Client: The chemical problem here is a mixed surface: exposed aromatic and aliphatic side chains sit among both acidic and basic ones, so a binder has to bury grease without stranding or mismatching charge. The target is an ATP-binding cassette domain-containing protein from Pediococcus acidilactici, and the starting binder is an 83-residue miniprotein.
Target sequence: MSKGKKYAIIGKSGCGKSTLLRLIQNCYPNYDGEMWVDDHNYREMSDASFLNLFSMIHQNVFIFSGTVRENITLFKDFPEQEIVAAAKSAGLQFLLEKLPQGLDTPIKEAGNSLSGGERQRISIARALIRQAPVLLLDEFTSALDQFTAQTIEKEIMILKEQTCIHVTHKLSEADEHLYDAILEIDAGQLVKVTQPNV
Starting binder: MKRLSISEFRIISAFKEGDLIFLRFKGKNFKEFLENPKVRRRFAKYRGTSLFIDEDNQTITFRDYPSQFLKFFYDFQRLFPLR

Consultant: One caution applies throughout: the structures and the verdicts are both a prediction model's reading of the interface, and nothing has been measured at the bench.

Client: Take K38I + K45Q + Y74L first. On binder helix 2, Lys38 only grazes the target's Asp39, and Lys45 forms a salt bridge with the target's Asp47. On helix 3, Tyr74 lies against the target's Leu51, Met56 and Arg130. True or false: this mutant changes binding very little?

Consultant: True, as predicted; the incumbent stays. Leu74 keeps Leu51 and Arg130 but loses Met56, Ile38 reaches Tyr28, and Gln45 has only a faint contact with Asp47. The pose shifts, and the binder's Arg42 now pairs with Asp47. That replacement charge pair may offset the one lost at position 45.

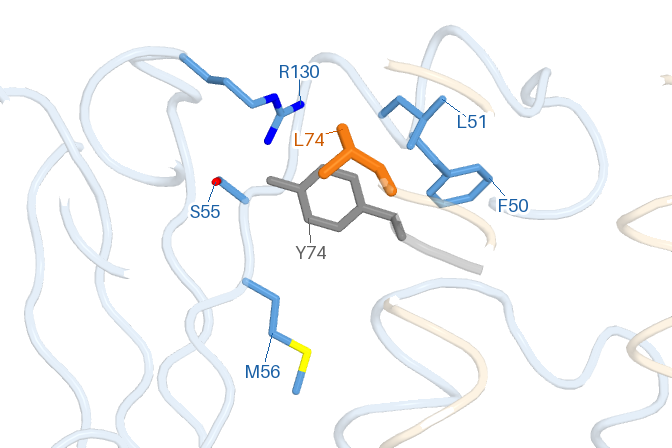
Close-up of Y74L near the target's Leu51, Met56 and Arg130, with the old side chain gray, the new one orange and target residues blue. These views use one predicted model apiece and draw its polar contacts as dashes; only those that persist from model to model count as bonds in the text.

Client: Next, I21M + K38L. Ile21, on strand 2, rests on the target's Phe75; Lys38 still has its slight contact with Asp39. Can the pair be regarded as beneficial?

Consultant: No, it is predicted to be detrimental, and the incumbent stays. The model doesn't settle on a clear placement for this mutant, so there are no new contacts to read and no explanation to draw from them.

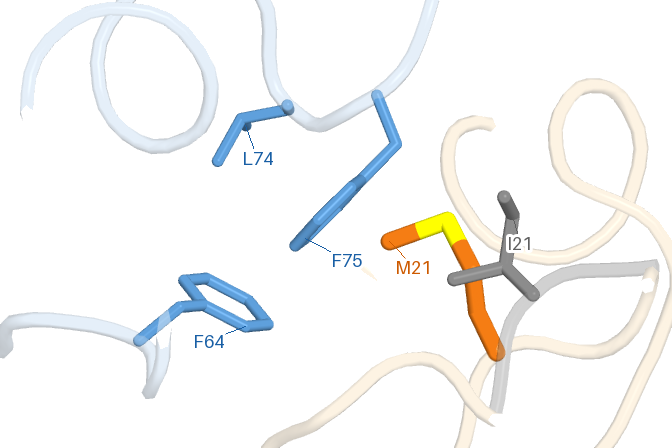
Close-up of I21M beside the target's Phe64, Leu74 and Phe75.

Client: P66A + L82F? Pro66, on helix 3, lightly meets the target's Phe75 and Lys76. Leu82, in the C-terminal loop, touches the target's Leu136 and Asp138. Is the mutant a weaker or stronger partner?

Consultant: Neither, by the prediction, so the incumbent stays. Ala66 keeps the same light contacts, while Phe82 holds Leu136 and Asp138 and adds Leu20 and Met56. The contacts don't explain why that extra reach brings no gain.

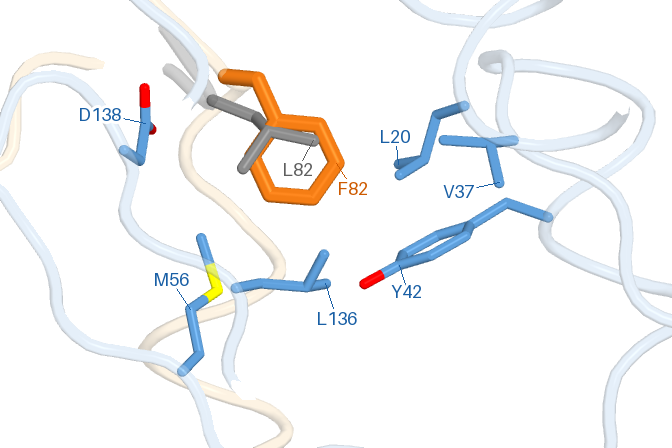
Close-up of L82F near the target's Leu20, Met56, Leu136 and Asp138.

Client: Now a single substitution, I12L. Ile12 is on strand 1 and has no steady contact with the target. True or false: binding hardly changes?

Consultant: True, in the model's view, and the incumbent stays. Leu12 finds no steady contact either. Swapping one aliphatic side chain for another of similar size, away from the target, probably leaves little to gain or lose.

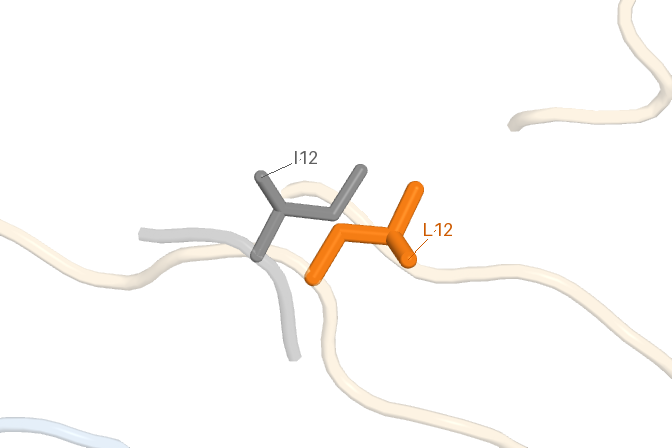
Close-up of I12L, with no target residue close enough to be drawn.

Client: L23F, also alone. Leu23 is on strand 2 and only just meets the target's Phe64. Can this substitution be regarded as beneficial?

Consultant: Yes, binding is predicted to improve, and L23F joins the incumbent. Phe23 now lies against the target's Phe62. Nearby, Ile12 takes over a Phe62 contact that Ile11 gives up, and Arg78 moves from Phe50 to Tyr42. The likely reason is that the larger aromatic side chain offers Phe62 more hydrophobic surface.

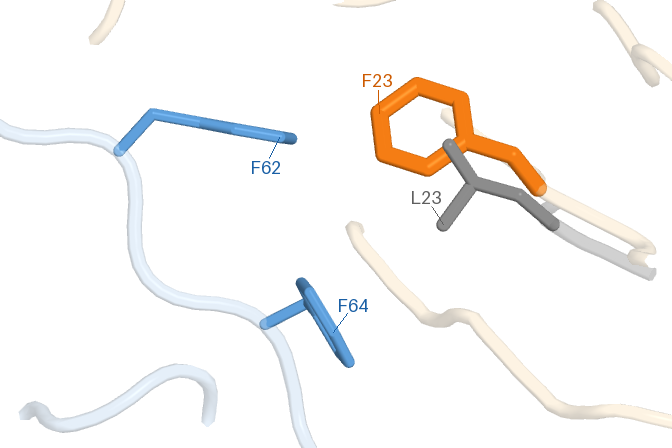
Close-up of L23F near the target's Phe62 and Phe64.

Client: F73L + Y74D, neighbours on helix 3. Phe73 touches the target's Phe62, Leu74 and Arg126. Tyr74 covers Leu51 and Arg130, with a hydrogen bond to Arg130. Weaker or stronger?

Consultant: Much weaker, the model predicts; the incumbent stays. No clear placement emerges, so the new contacts are unknown. Together the substitutions remove two aromatic rings from a largely hydrophobic area, which may be the cause, but their shares can't be separated.

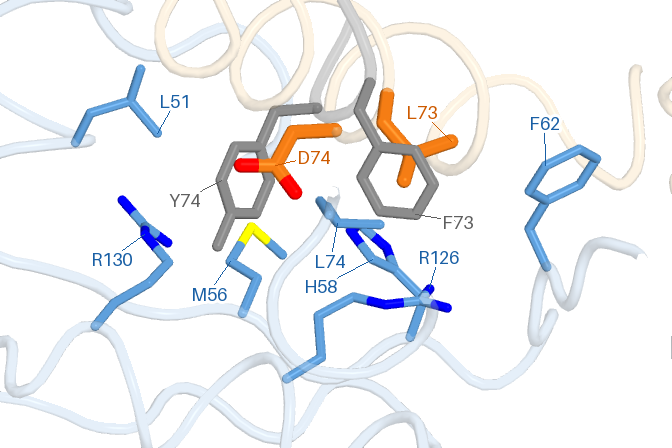
Close-up of F73L and Y74D near the target's Leu51, Phe62, Leu74, Arg126 and Arg130.

Client: R42K + F76Y? Arg42, on helix 2, has no steady target contact, while Phe76, on helix 3, sits on the target's Phe62. True or false: this mutant changes little?

Consultant: False; binding is predicted to deteriorate sharply, and the incumbent stays. Again there is no clear placement. Position 42 keeps its positive charge, while tyrosine brings a polar hydroxyl to a side chain that faced Phe62. That may hurt, though the pair leaves it unproven.

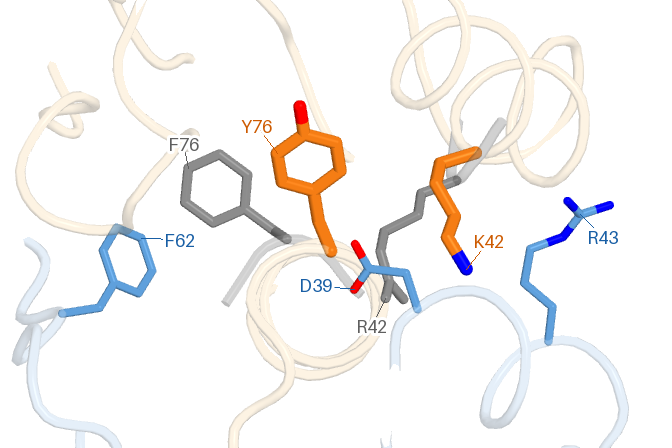
Close-up of R42K and F76Y laid onto the earlier design's pose, near the target's Asp39, Arg43 and Phe62.

Client: Y74S + Q77E. Tyr74 has the contacts just described with Leu51 and Arg130; Gln77, one helical turn along, touches the target's His58. Can this be regarded as beneficial?

Consultant: No, it is predicted to be detrimental, and the incumbent stays. Glu77 keeps His58 and gains a salt bridge with the target's Arg126, but Ser74 has only a faint contact with Leu51. The pose shifts, and the binder's Leu70 loses Leu51 too. The new charge pair apparently doesn't repay the lost hydrophobic surface.

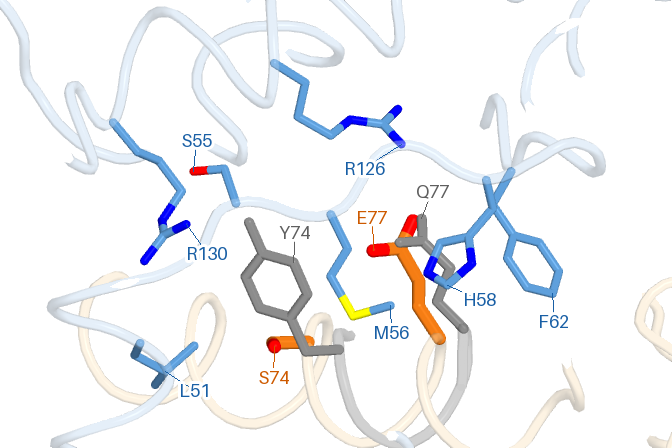
Close-up of Y74S and Q77E near the target's Leu51, His58, Arg126 and Arg130.

Client: L70F by itself. Leu70, on helix 3, lies against the target's Leu51 and Arg130. Is the mutant weaker or stronger?

Consultant: Weaker, by prediction; the incumbent stays. Phe70 keeps Arg130 and reaches Leu74 and Lys76, but leaves Leu51. Tyr74 loses its hydrogen bond to Arg130, and Arg78 loses Tyr42. The bulkier ring may be disturbing its neighbours in this background.

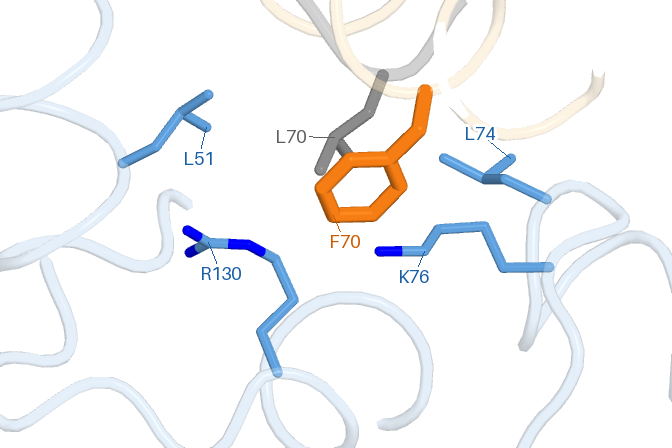
Close-up of L70F near the target's Leu51, Leu74, Lys76 and Arg130.

Client: F73W + R78L. Phe73 touches Phe62, Leu74 and Arg126; Arg78, near the end of helix 3, touches the target's Tyr42 and Met56. True or false: little change?

Consultant: False; the model expects worse binding, and the incumbent stays. Trp73 keeps only Phe62, and Leu78 has just a slight contact with Arg43. The pose shifts, with Ile11 gaining Phe62 and Phe64 as Ile12 loses Phe62. Tryptophan's extra bulk may fit poorly here, but R78L could share the blame.

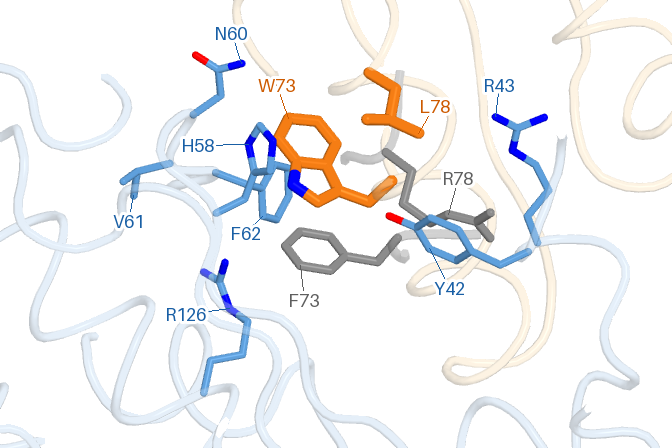
Close-up of F73W and R78L near the target's Tyr42, Arg43, Phe62 and Arg126.

Client: F15R + I21V + L82N. Phe15, on strand 1, skims the target's Phe75, and Ile21 rests on that same residue. Leu82 now has no steady contact. Can this mutant be regarded as beneficial?

Consultant: Yes, it is predicted to be beneficial, and all three substitutions join the incumbent. Arg15 and Val21 keep their predecessors' contacts. Asn82 meets the target's Gln59 and Glu139 and hydrogen-bonds to Asp138, while Arg83's backbone bonds to Gln59. Tyr74 does lose its hydrogen bond to Arg130. A polar side chain plausibly suits the polar surroundings of position 82, but the three effects aren't isolated.

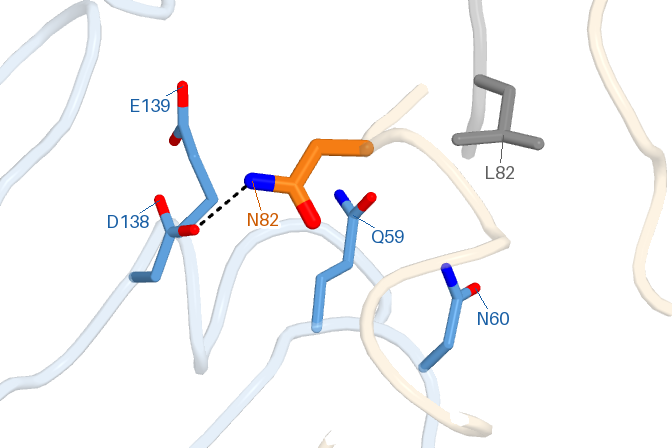
Close-up of L82N near the target's Gln59, Asp138 and Glu139, with the old binder laid onto the new pose.

Client: R41K + R42E, side by side on helix 2. Both arginines form salt bridges with the target's Asp39. Weaker or stronger?

Consultant: Weaker, the prediction says; the incumbent stays. Neither new side chain holds a steady contact, and Lys45 loses its salt bridge with Asp47. Glu42 puts negative charge near acidic residues, a likely source of repulsion, though R41K came with it.

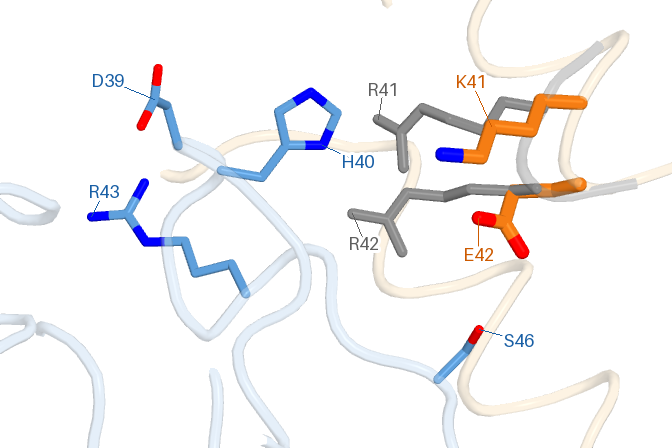
Close-up of R41K and R42E near the target's Asp39 and Arg43.

Client: A14Q, a single substitution on strand 1. Ala14 sits against the target's Phe64 and Phe75. True or false: binding changes very little?

Consultant: False; binding is predicted to deteriorate badly, and the incumbent stays. The model gives no clear placement. A longer, polar side chain is probably a poor match for a spot where a small one met two phenylalanines.

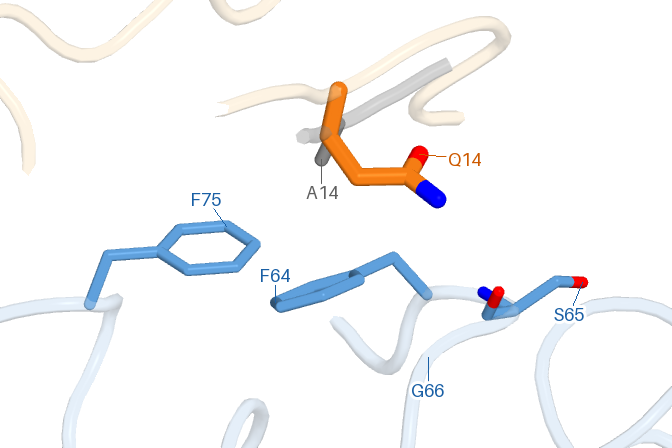
Close-up of A14Q near the target's Phe64 and Phe75.

Client: F76Y + R78K + R83P. Phe76 touches Phe62, Arg78 lightly meets the target's Trp36 and His58, and the backbone of Arg83 hydrogen-bonds to Gln59. Can this be regarded as beneficial?

Consultant: No, it is predicted to be highly detrimental, and the incumbent stays. Tyr76 still touches Phe62 and Lys78 touches His58, but Pro83 has no steady contact. The lost backbone hydrogen bond is the visible damage; it hardly accounts for so large a drop.

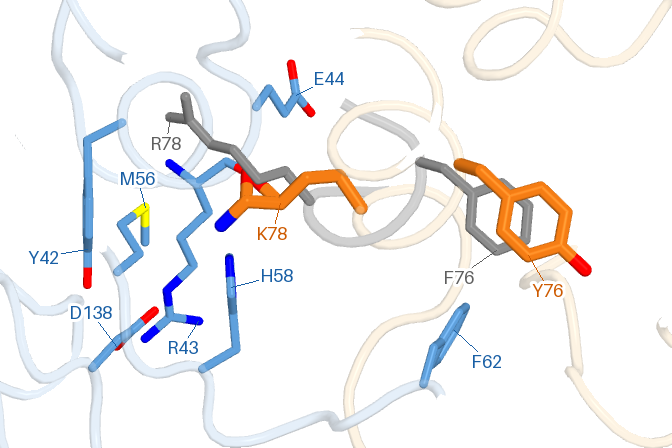
Close-up of F76Y and R78K near the target's Arg43, His58 and Phe62.

Client: L70F + R78V. That brings phenylalanine back to position 70, in a changed background. Leu70 now touches only Arg130, and Arg78 still has its light contacts with Trp36 and His58. Weaker or stronger?

Consultant: Stronger, as modelled, and both substitutions join the incumbent. Phe70 touches Leu51 as well as Arg130, and Val78 meets Arg43. On helix 2, Lys38 gains a salt bridge with the target's Glu44, and Arg42 hydrogen-bonds to the backbone of Met45. Asn82 loses Glu139. Phe70 perhaps pays off here because it keeps Leu51, but R78V and the newer background may both matter.

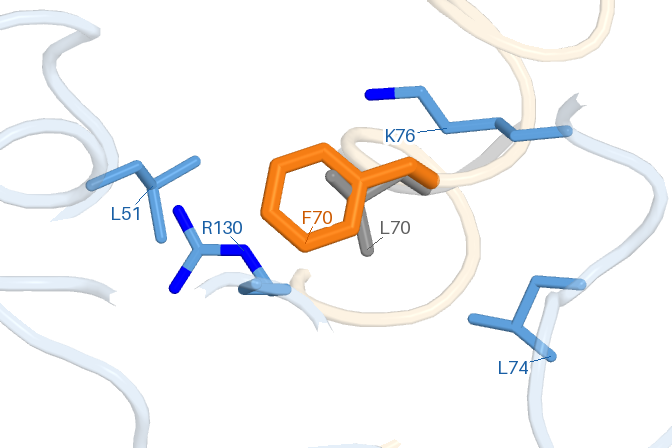
Close-up of L70F near the target's Leu51, Leu74 and Arg130.

Client: I11P + F73L. Ile11, on strand 1, touches Phe62; Phe73 touches Leu74 and Arg126. True or false: little change?

Consultant: False; binding is predicted to deteriorate, and the incumbent stays. Pro11 has no steady contact, and Leu73 keeps only Leu74. Phe69 gains Phe64 and Asn82 bonds to His58, but the new helix 2 contacts with Glu44 and Met45 disappear. Less hydrophobic surface on the target is a plausible reason, with the blame shared.

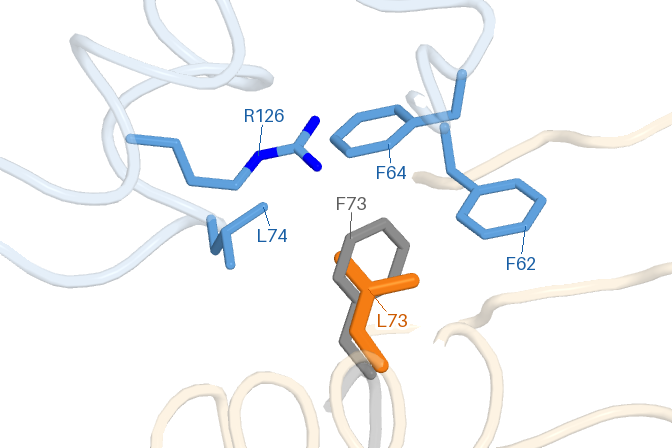
Close-up of F73L near the target's Phe62, Leu74 and Arg126.

Client: Y74K + R83L. Tyr74 now hydrogen-bonds to the backbone of Met45 and touches Ser46, Phe50, Leu51, Met56 and His58. Arg83 still has its backbone bond to Gln59. Can this be regarded as beneficial?

Consultant: No, it is predicted to be severely detrimental, and the incumbent stays. Lys74 keeps Leu51, bonding to its backbone, but sits near the like-charged Arg130. Leu83 loses Gln59 and meets Val167 instead. The pose shifts, and the Glu44 and Met45 contacts go again. Losing the ring while adding positive charge near Arg130 is a likely factor.

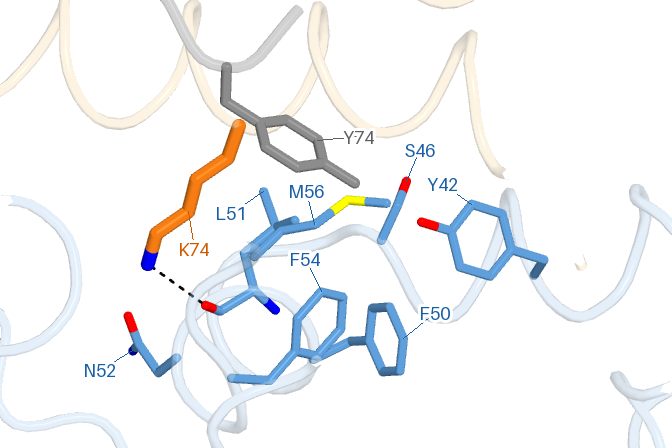
Close-up of Y74K near the target's Ser46, Phe50, Leu51 and Met56.

Client: Which design stands as the overall best?

Consultant: The one carrying F15R, I21V, L23F, L70F, R78V and L82N. It is predicted to bind far better than the start, with a confidently modelled interface.
Final binder: MKRLSISEFRIISARKEGDLVFFRFKGKNFKEFLENPKVRRRFAKYRGTSLFIDEDNQTITFRDYPSQFFKFFYDFQVLFPNR

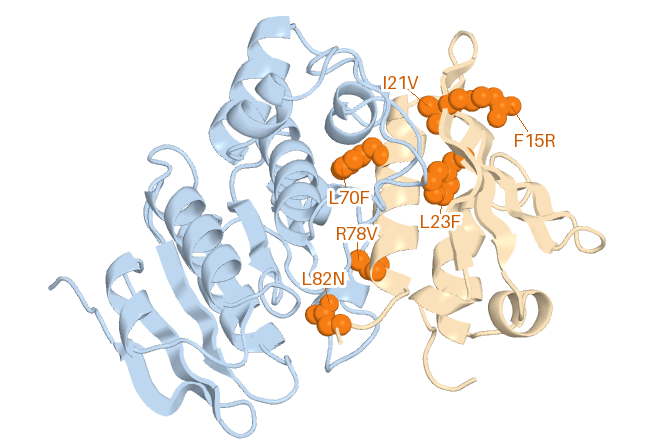
The whole final complex, target pale blue and binder pale orange, with the side chains that differ from the start as orange spheres.

Client: So what does this target want from a binder?

Consultant: The predictions favor a hydrophobic helix 3. Phe73 and Phe76 look worth keeping, though every substitution there came with others. Position 74 favors tyrosine's broad contact: leucine is tolerated in one combination, while mutants with aspartate, serine or lysine there all fare worse. Phenylalanine at 70 depends on context, losing alone and winning alongside R78V in a later background.

On the strands, position 14 should stay small and nonpolar, and phenylalanine at 23 is the clearest gain, since it was tested alone. Ile11 and Val21 supply aliphatic contacts with Phe62 and Phe75.

Helix 2 wants positive charge facing the target's acidic residues: Lys38 and Arg41 pair with Glu44, and Arg42 also contacts it. Acid at 42 looks unwise. In the C-terminal loop, Asn82 suits polar neighbours, and Arg83's backbone bond to Gln59 seems worth protecting, since both mutants that lose it fare much worse, though other substitutions came with them.